# Designing a minibinder against a DUF3006 protein

The target is a DUF3006 domain-containing protein from Bacillaceae, and the starting design is a 92-residue minibinder.

Target sequence: MAEKAVLDRIEDGKHAVLLIGDEEKEKIIPSSELPEGSKEGMWFQVDLEDSKIVKISIDQAETKKREKRISDKMAKLKKKKGGKF

Starting design: MYIEYDQKLMTRRLALRELAEEGYTILSRRKNSILALREEDGVKVLAAVLSAGGKGPAAFAIMRFHDVSDDDIEDIADAVAEIDEDDEDDDQ

Here is the predicted structure of the unmutated complex.
Amino acid sequence: MAEKAVLDRIEDGKHAVLLIGDEEKEKIIPSSELPEGSKEGMWFQVDLEDSKIVKISIDQAETKKREKRISDKMAKLKKKKGGKF
Amino acid sequence: MYIEYDQKLMTRRLALRELAEEGYTILSRRKNSILALREEDGVKVLAAVLSAGGKGPAAFAIMRFHDVSDDDIEDIADAVAEIDEDDEDDDQ
């Protein structure tokens, strides 16, 4: 089952804590299992089988979507405060 | 007032950690936004943590309003609340 996830933190340099799905359920994997170039705050596609991550890949498209949505929100906030600050 | 922001995405935990490390006091905590304030040498900085909705975990980014007055803080808080309401409607 494919889900979207985010890398929340790396503990002790060894354990990656992922938040998975809309419920943001924590799942811990060895940091060595992360794709090369992974960083905290990146979004991922994960495939789950029996509550285990069996595939993980970086989701650049999702990251860009989130950046765009935040950028749009920031622009709305600047407009409501009277436009150009 | 000076506005500082970037597109650095964070989880809620990372955003709260960054605010705590910088000495902010949390003013409000909502599902889609956090407001926090710090003061240094009589200068106030208001941080607005905004979420990007979508399927999967929520994403957050910090926007900082430097040298804000109490009126500015109230105005910004109202604007964030309106954006949160609009964002929820768009998700429906």

All structures and binding effects here are computed predictions, not experimental findings.

The binder spans two surfaces. Its strands and second helix lie along a helical stretch of the target, where nonpolar I70, M74 and L77 sit among lysines. Its loops and first helix reach the target's strands, around V6, D8, E24 and W43. Each mutant is built on, and compared with, the best design so far, called the parent.

## 1. L14->T + D75->A + D84->E

L14, in helix 1, grazes target D8, E40 and G41. In helix 2, D75 rests against target K81 and D84 brushes K73. Together, the replacements have essentially no effect on predicted binding, so the parent stays. T14 hydrogen-bonds to target D8, A75 meets target K84 and F85, and E84 has no lasting partner. A tie like this could conceal opposing effects.

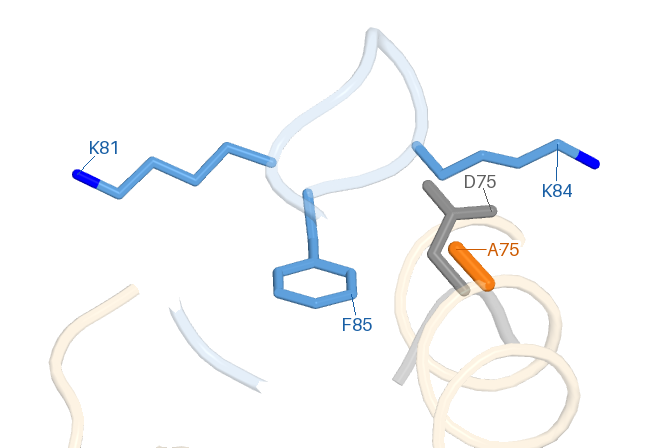
D75->A, with the old side chain gray, the new one orange, and target K81, K84 and F85 blue. Each close-up shows one of several predicted models, with close polar atoms joined by dashes; only those that persist from model to model count as bonds in the text.

## 2. A58->S + A59->S + D86->E

Loop residue A58 bonds through its backbone to target E24, A59 lies against target W43 and R66, and D86 in helix 2 grazes target K80. Carrying these replacements, the binder is improved in predicted binding and becomes the parent.

S59 hydrogen-bonds to target W43, E86 forms a salt bridge with target K76, and S58 makes only glancing contact. Serine probably adds a bond with little bulk, while glutamate reaches farther than aspartate, but the credit cannot be assigned.

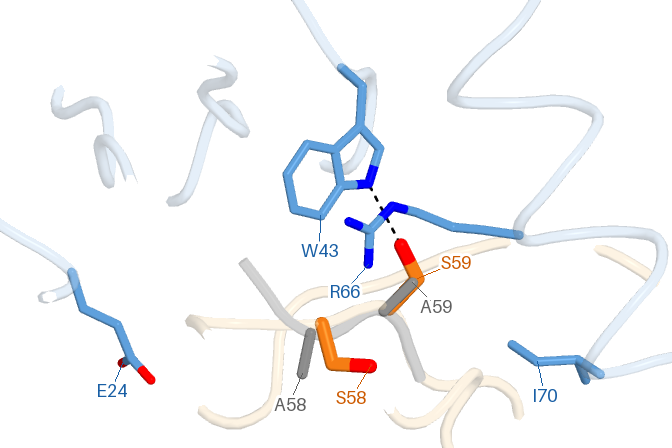
A59->S and A58->S with target E24, W43, R66 and I70.

## 3. S58->A + S59->M + E86->D

Two replacements revert the lightly engaged S58 and the E86 that bridges to target K76. The third removes the hydroxyl bonded to target W43. The change decreases the binder's predicted affinity and is dropped. A58 regains its backbone bond to target E24, and M59 contacts target V6, G41 and W43. These contacts apparently do not repay the lost hydrogen bond and salt bridge.

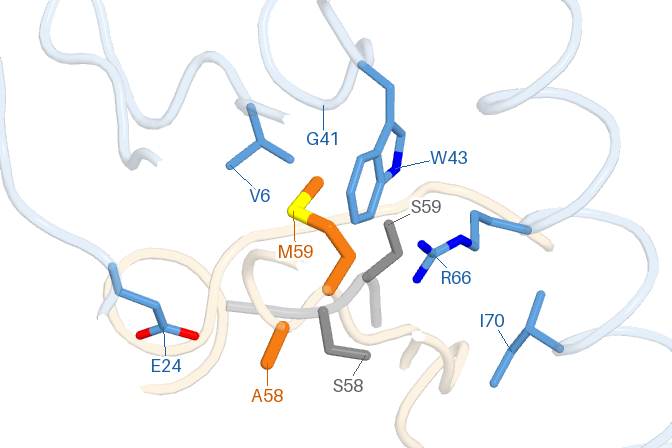
S59->M and S58->A with target V6, E24, G41, W43, R66 and I70.

## 4. L14->T

In this parent, L14 leans on target E40. The replacement greatly improves predicted binding and is carried forward.

T14 hydrogen-bonds to both the side chain and the backbone of target D8. A small hydroxyl-bearing residue plausibly suits this acidic spot better than leucine. Binder R13 also leaves the like-charged target R9 and engages target L19 and the E24 backbone. Mutant 1 contains the same replacement without a net gain, so accompanying residues seem to matter.

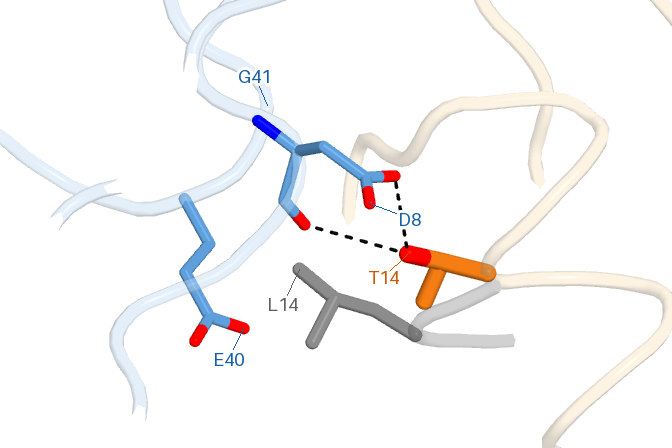
L14->T with target D8, E40 and G41.

## 5. D75->A

D75 now forms a salt bridge with target K81. With alanine there, the binder is about unchanged in modelled binding, and the parent stays. A75 touches target F85 instead. The bridge may be worth little, or the nonpolar contact may compensate.

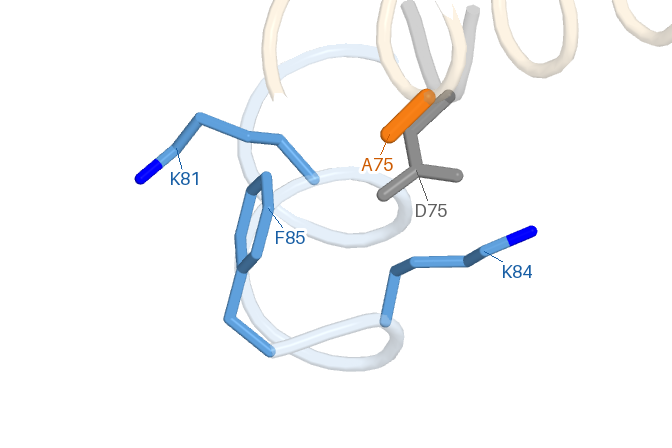
D75->A with target K81, K84 and F85.

## 6. E18->V + D41->N + D87->A

E18 in helix 1 and D41 in a loop have no persistent target contact, while D87 in helix 2 pairs with target K73. The combination decreases computed affinity and is dropped. V18 and N41 remain unengaged, A87 only skims the lysine, and binder R13 loses its bond to the target E24 backbone. The broken salt bridge is a tempting explanation, but it is not tested alone here.

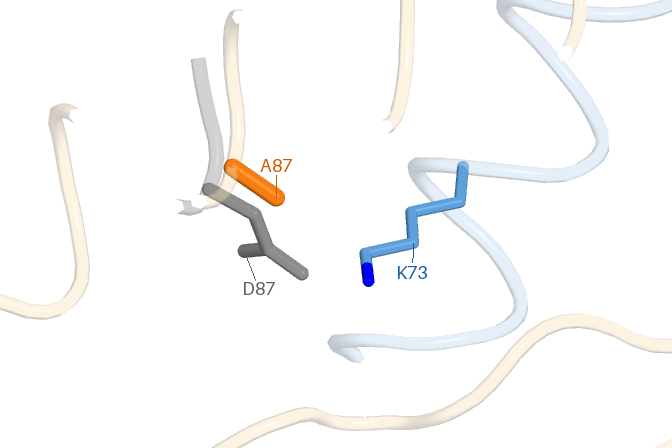
D87->A with target K73.

## 7. E18->V + R30->L + D84->E

None of these residues, in helix 1, strand 2 and helix 2 respectively, consistently touches the target. Replacing them weakens predicted binding, so the parent stands. The new side chains find no partners either, and the contacts do not explain the loss.

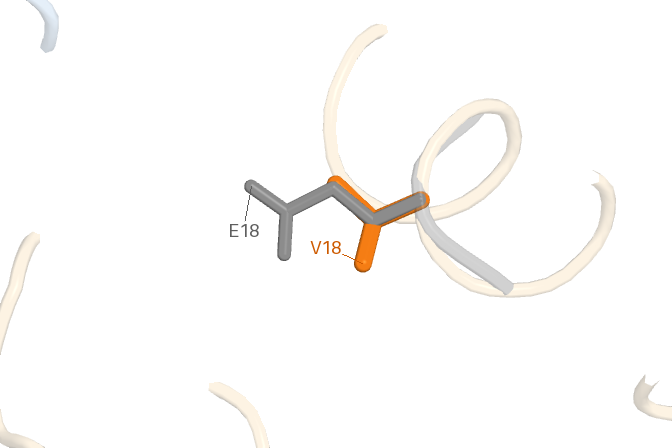
E18->V, with no target residue close enough to draw.

## 8. L9->F + S59->M + E82->D

Loop residue L9 touches target E67, S59 bonds to target W43, and E82 in helix 2 pairs with target K80. Carrying these replacements, the binder is severely impaired in predicted binding and is set aside.

F9 and M59 both reach target I70, and D82 keeps the bridge. The bond to target W43 disappears, as do those from binder T14 to the target D8 backbone and from binder P57 to target R66. The added bulk may displace the loops. Both mutants with M59 fare poorly, though neither isolates it.

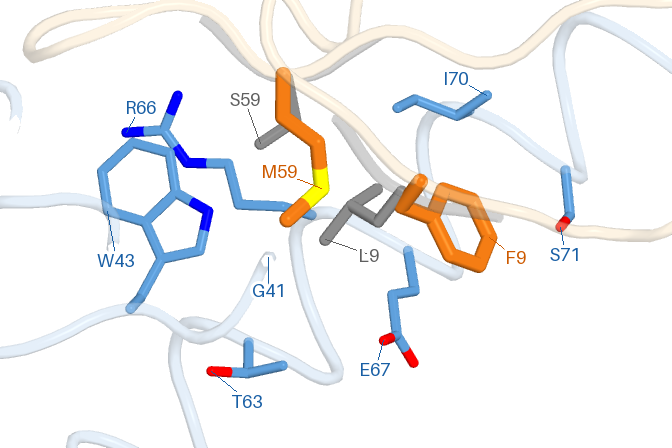
L9->F and S59->M with target G41, W43, T63, R66, E67, I70 and S71.

## 9. M1->W + M10->Y + T11->K

Among these loop residues, M1 contacts target K81 and F85, M10 grazes target G41, and T11 sits against target V6 while hydrogen-bonding to D8. The change sharply decreases modelled affinity and is dropped.

W1 retains only target K81, Y10 has no stable contact, and K11 turns to target L19 and E26. The binder shifts on the target, suggesting that lysine's new salt bridge cannot replace threonine's close fit.

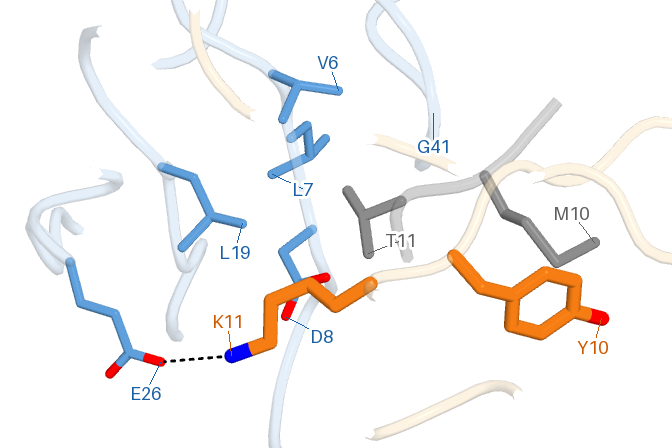
T11->K and M10->Y with target V6, L7, D8, L19, E26 and G41.

## 10. V43->K + D84->E + D89->E

Binder V43 in strand 4, like D84 and D89 in helix 2, has no regular target partner. The replacements have no appreciable effect on predicted binding, and the parent stays. The new residues also remain unengaged, which probably explains the tolerance.

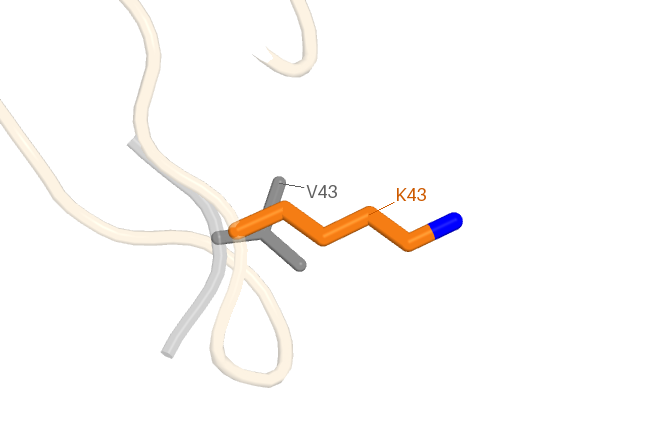
V43->K, with no target residue near enough to show.

## 11. E18->V

E18, which has no lasting target contact, is now replaced alone. With valine, the binder is impaired in predicted binding, and the parent is kept. V18 has no partner either, but binder R13 loses its bond to the target E24 backbone. Valine favors helices less than glutamate does and may unsettle helix 1. This replacement could account for the losses in mutants 6 and 7.

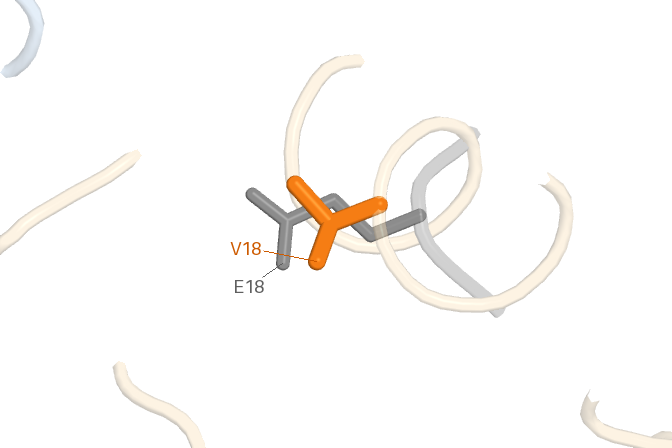
E18->V, with no target residue within drawing range.

## 12. T14->M + E85->A + D87->A

T14 bonds to target D8. In helix 2, E85 is unengaged and D87 pairs with target K73. The change greatly decreases expected affinity and is dropped.

M14 rests on target E40 as leucine does, binder R13 returns toward target R9, and A87 loses the bridge. This looks like mutant 4 in reverse, making position 14 the likeliest cause.

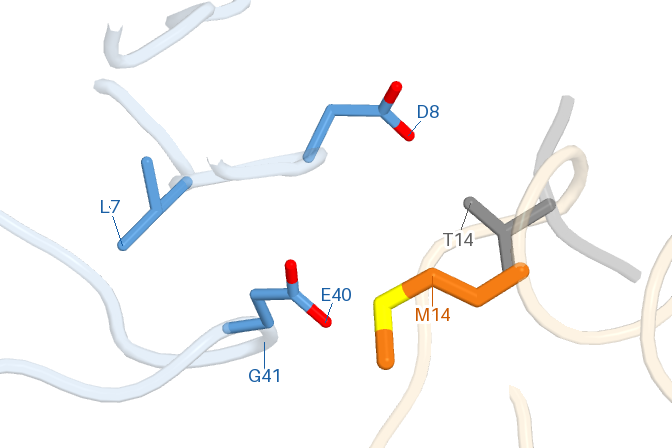
T14->M with target L7, D8, E40 and G41.

## 13. L9->N + A52->I + F65->W

L9 touches target E67, loop residue A52 nestles among target R66, R69 and I70, and F65 in strand 5 meets target L77. The replacements strongly weaken predicted binding and are dropped.

N9 hydrogen-bonds to target E67 and W65 keeps target L77, but I52 loses target R66 and binder S59 loses its bond to target W43. Crowding by isoleucine is one possible cause.

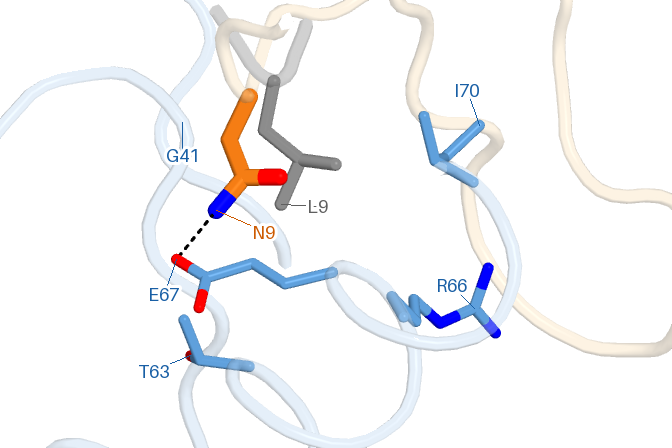
L9->N with target G41, T63, R66, E67 and I70.

## 14. R13->L + S51->Q + E82->Q

R13 lies on target L19, bonds to the E24 backbone and pairs with E26. S51 in strand 4 bonds through its backbone to target K73, and E82 pairs with target K80. The mutant is heavily impaired in computed binding, so the parent stays.

Q51 keeps the backbone bond, Q82 loses the bridge, and L13 holds none of arginine's partners. Losing arginine's reach and charge is probably costly, although it is not isolated.

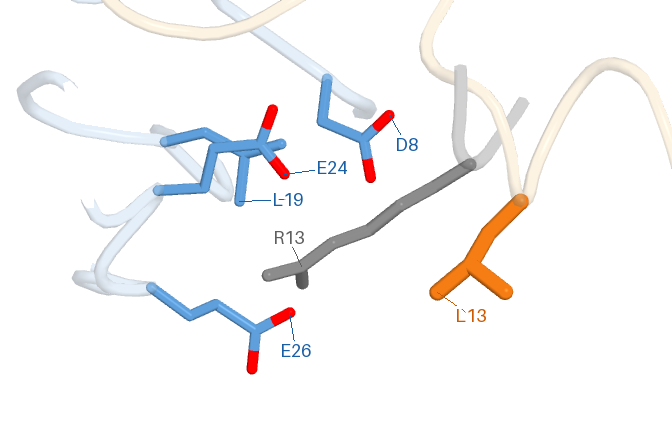
R13->L with target D8, L19, E24 and E26.

## 15. E21->K

E21, in helix 1, makes no sustained target contact. Reversing its charge sharply decreases predicted affinity, and glutamate stays. K21 finds no partner, so the contacts offer no explanation. Longer-range electrostatics or an effect on the binder's own fold is possible.

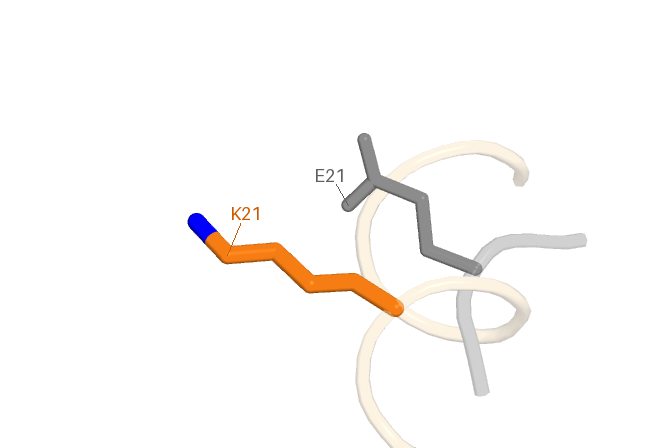
E21->K, with no target residue close enough to appear.

## 16. D87->A

D87 forms a salt bridge with target K73. Replacing it alone has essentially no effect on predicted binding, and the parent remains. A87 merely brushes the lysine, so the bridge appears dispensable. This points to the other replacements in mutants 6 and 12.

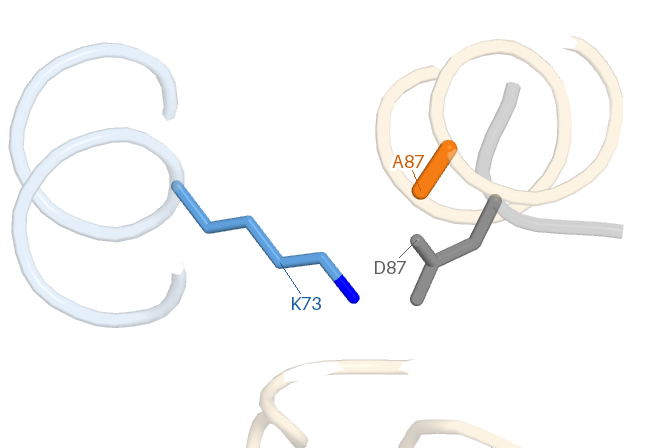
D87->A beside target K73.

## 17. P57->D

Loop residue P57 lies against target D22 and E24, and its backbone bonds to target R66. Carrying aspartate, the binder is greatly impaired in modelled binding, so proline stays. D57 gains a salt bridge with target R66, but binder R13 loses its bond to target E24. Aspartate probably loosens the loop and brings unwelcome negative charge near the target's acids.

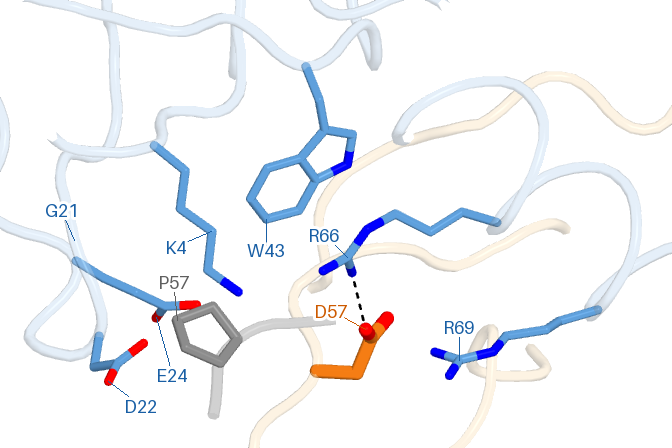
P57->D with target K4, G21, D22, E24, W43, R66 and R69.

## 18. R13->K + S59->V + V80->W

R13 engages target L19, E24 and E26, S59 bonds to target W43, and V80 in helix 2 contacts target L77. The change greatly decreases predicted affinity and is dropped.

K13 sits near the like-charged target R9, V59 touches target V6 and W43 without a hydrogen bond, and W80 hardly meets target L77. Each could contribute, and charge alone seems insufficient to preserve arginine's contacts.

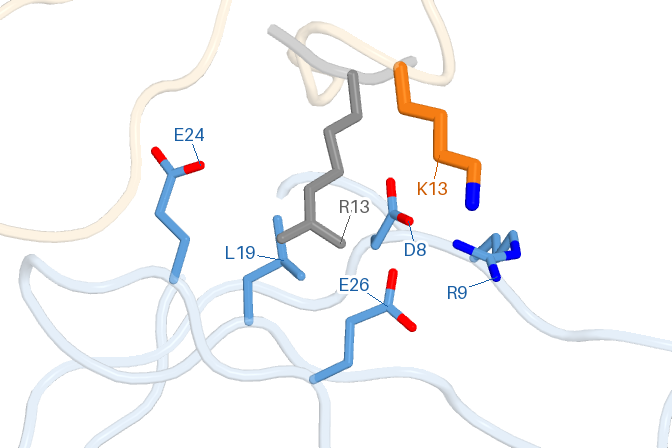
R13->K with target D8, R9, L19, E24 and E26.

## 19. T11->K

T11 fits against target V6 and bonds to D8. Lysine alone greatly weakens predicted binding and is rejected. K11 moves to target L19, the binder shifts, and its R13 loses target L19 and E24. Threonine probably helps seat this whole region, and its loss could suffice to explain mutant 9.

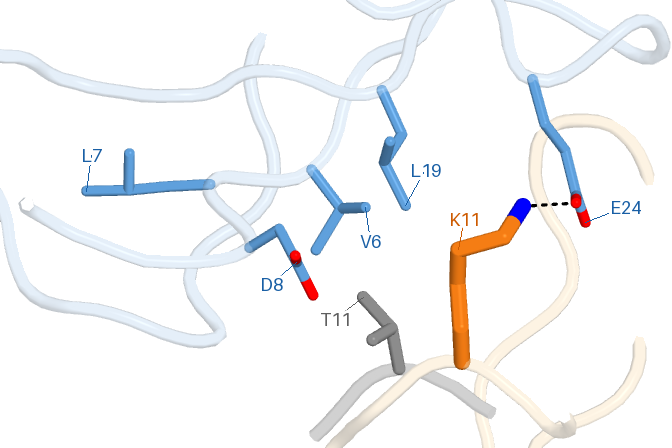
T11->K with target V6, L7, D8, L19 and E24.

## What this target wants from a binder

The best design is mutant 4, carrying L14->T + A58->S + A59->S + D86->E. It is predicted to bind far better than the start, and its interface is modelled with confidence.

Final design: MYIEYDQKLMTRRTALRELAEEGYTILSRRKNSILALREEDGVKVLAAVLSAGGKGPSSFAIMRFHDVSDDDIEDIADAVAEIDEEDEDDDQ

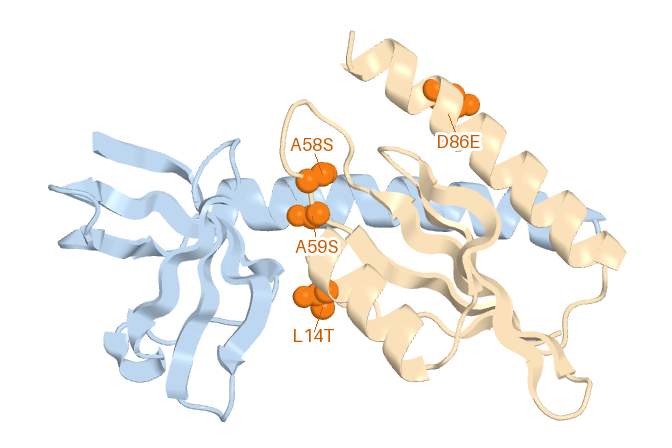
The final complex, with the target pale blue, the binder pale orange, and side chains that differ from the start as orange spheres.

The predictions favor small hydrogen-bonding side chains facing target D8, namely binder T11 and T14, and proline at binder position 57 against target D22 and E24. Single replacements support all three. Combined replacements suggest keeping arginine at 13 for target L19, E24 and E26, and serine at 59 for target W43.

Along the target's helical stretch, the favored design covers I70, M74 and L77 with nonpolar binder residues, including L50, A52, M63, F65, V80 and I83, none tested alone. Binder acids meet the flanking lysines: E86 belongs to a favorable combination, while D75 and D87 are individually dispensable.

The predictions disfavor lysine at binder position 11, large nonpolar residues at 14, aspartate at 57 and, less certainly, extra bulk at 52 or 59. They also favor keeping E18 and E21 in helix 1, even though neither holds on to the target directly.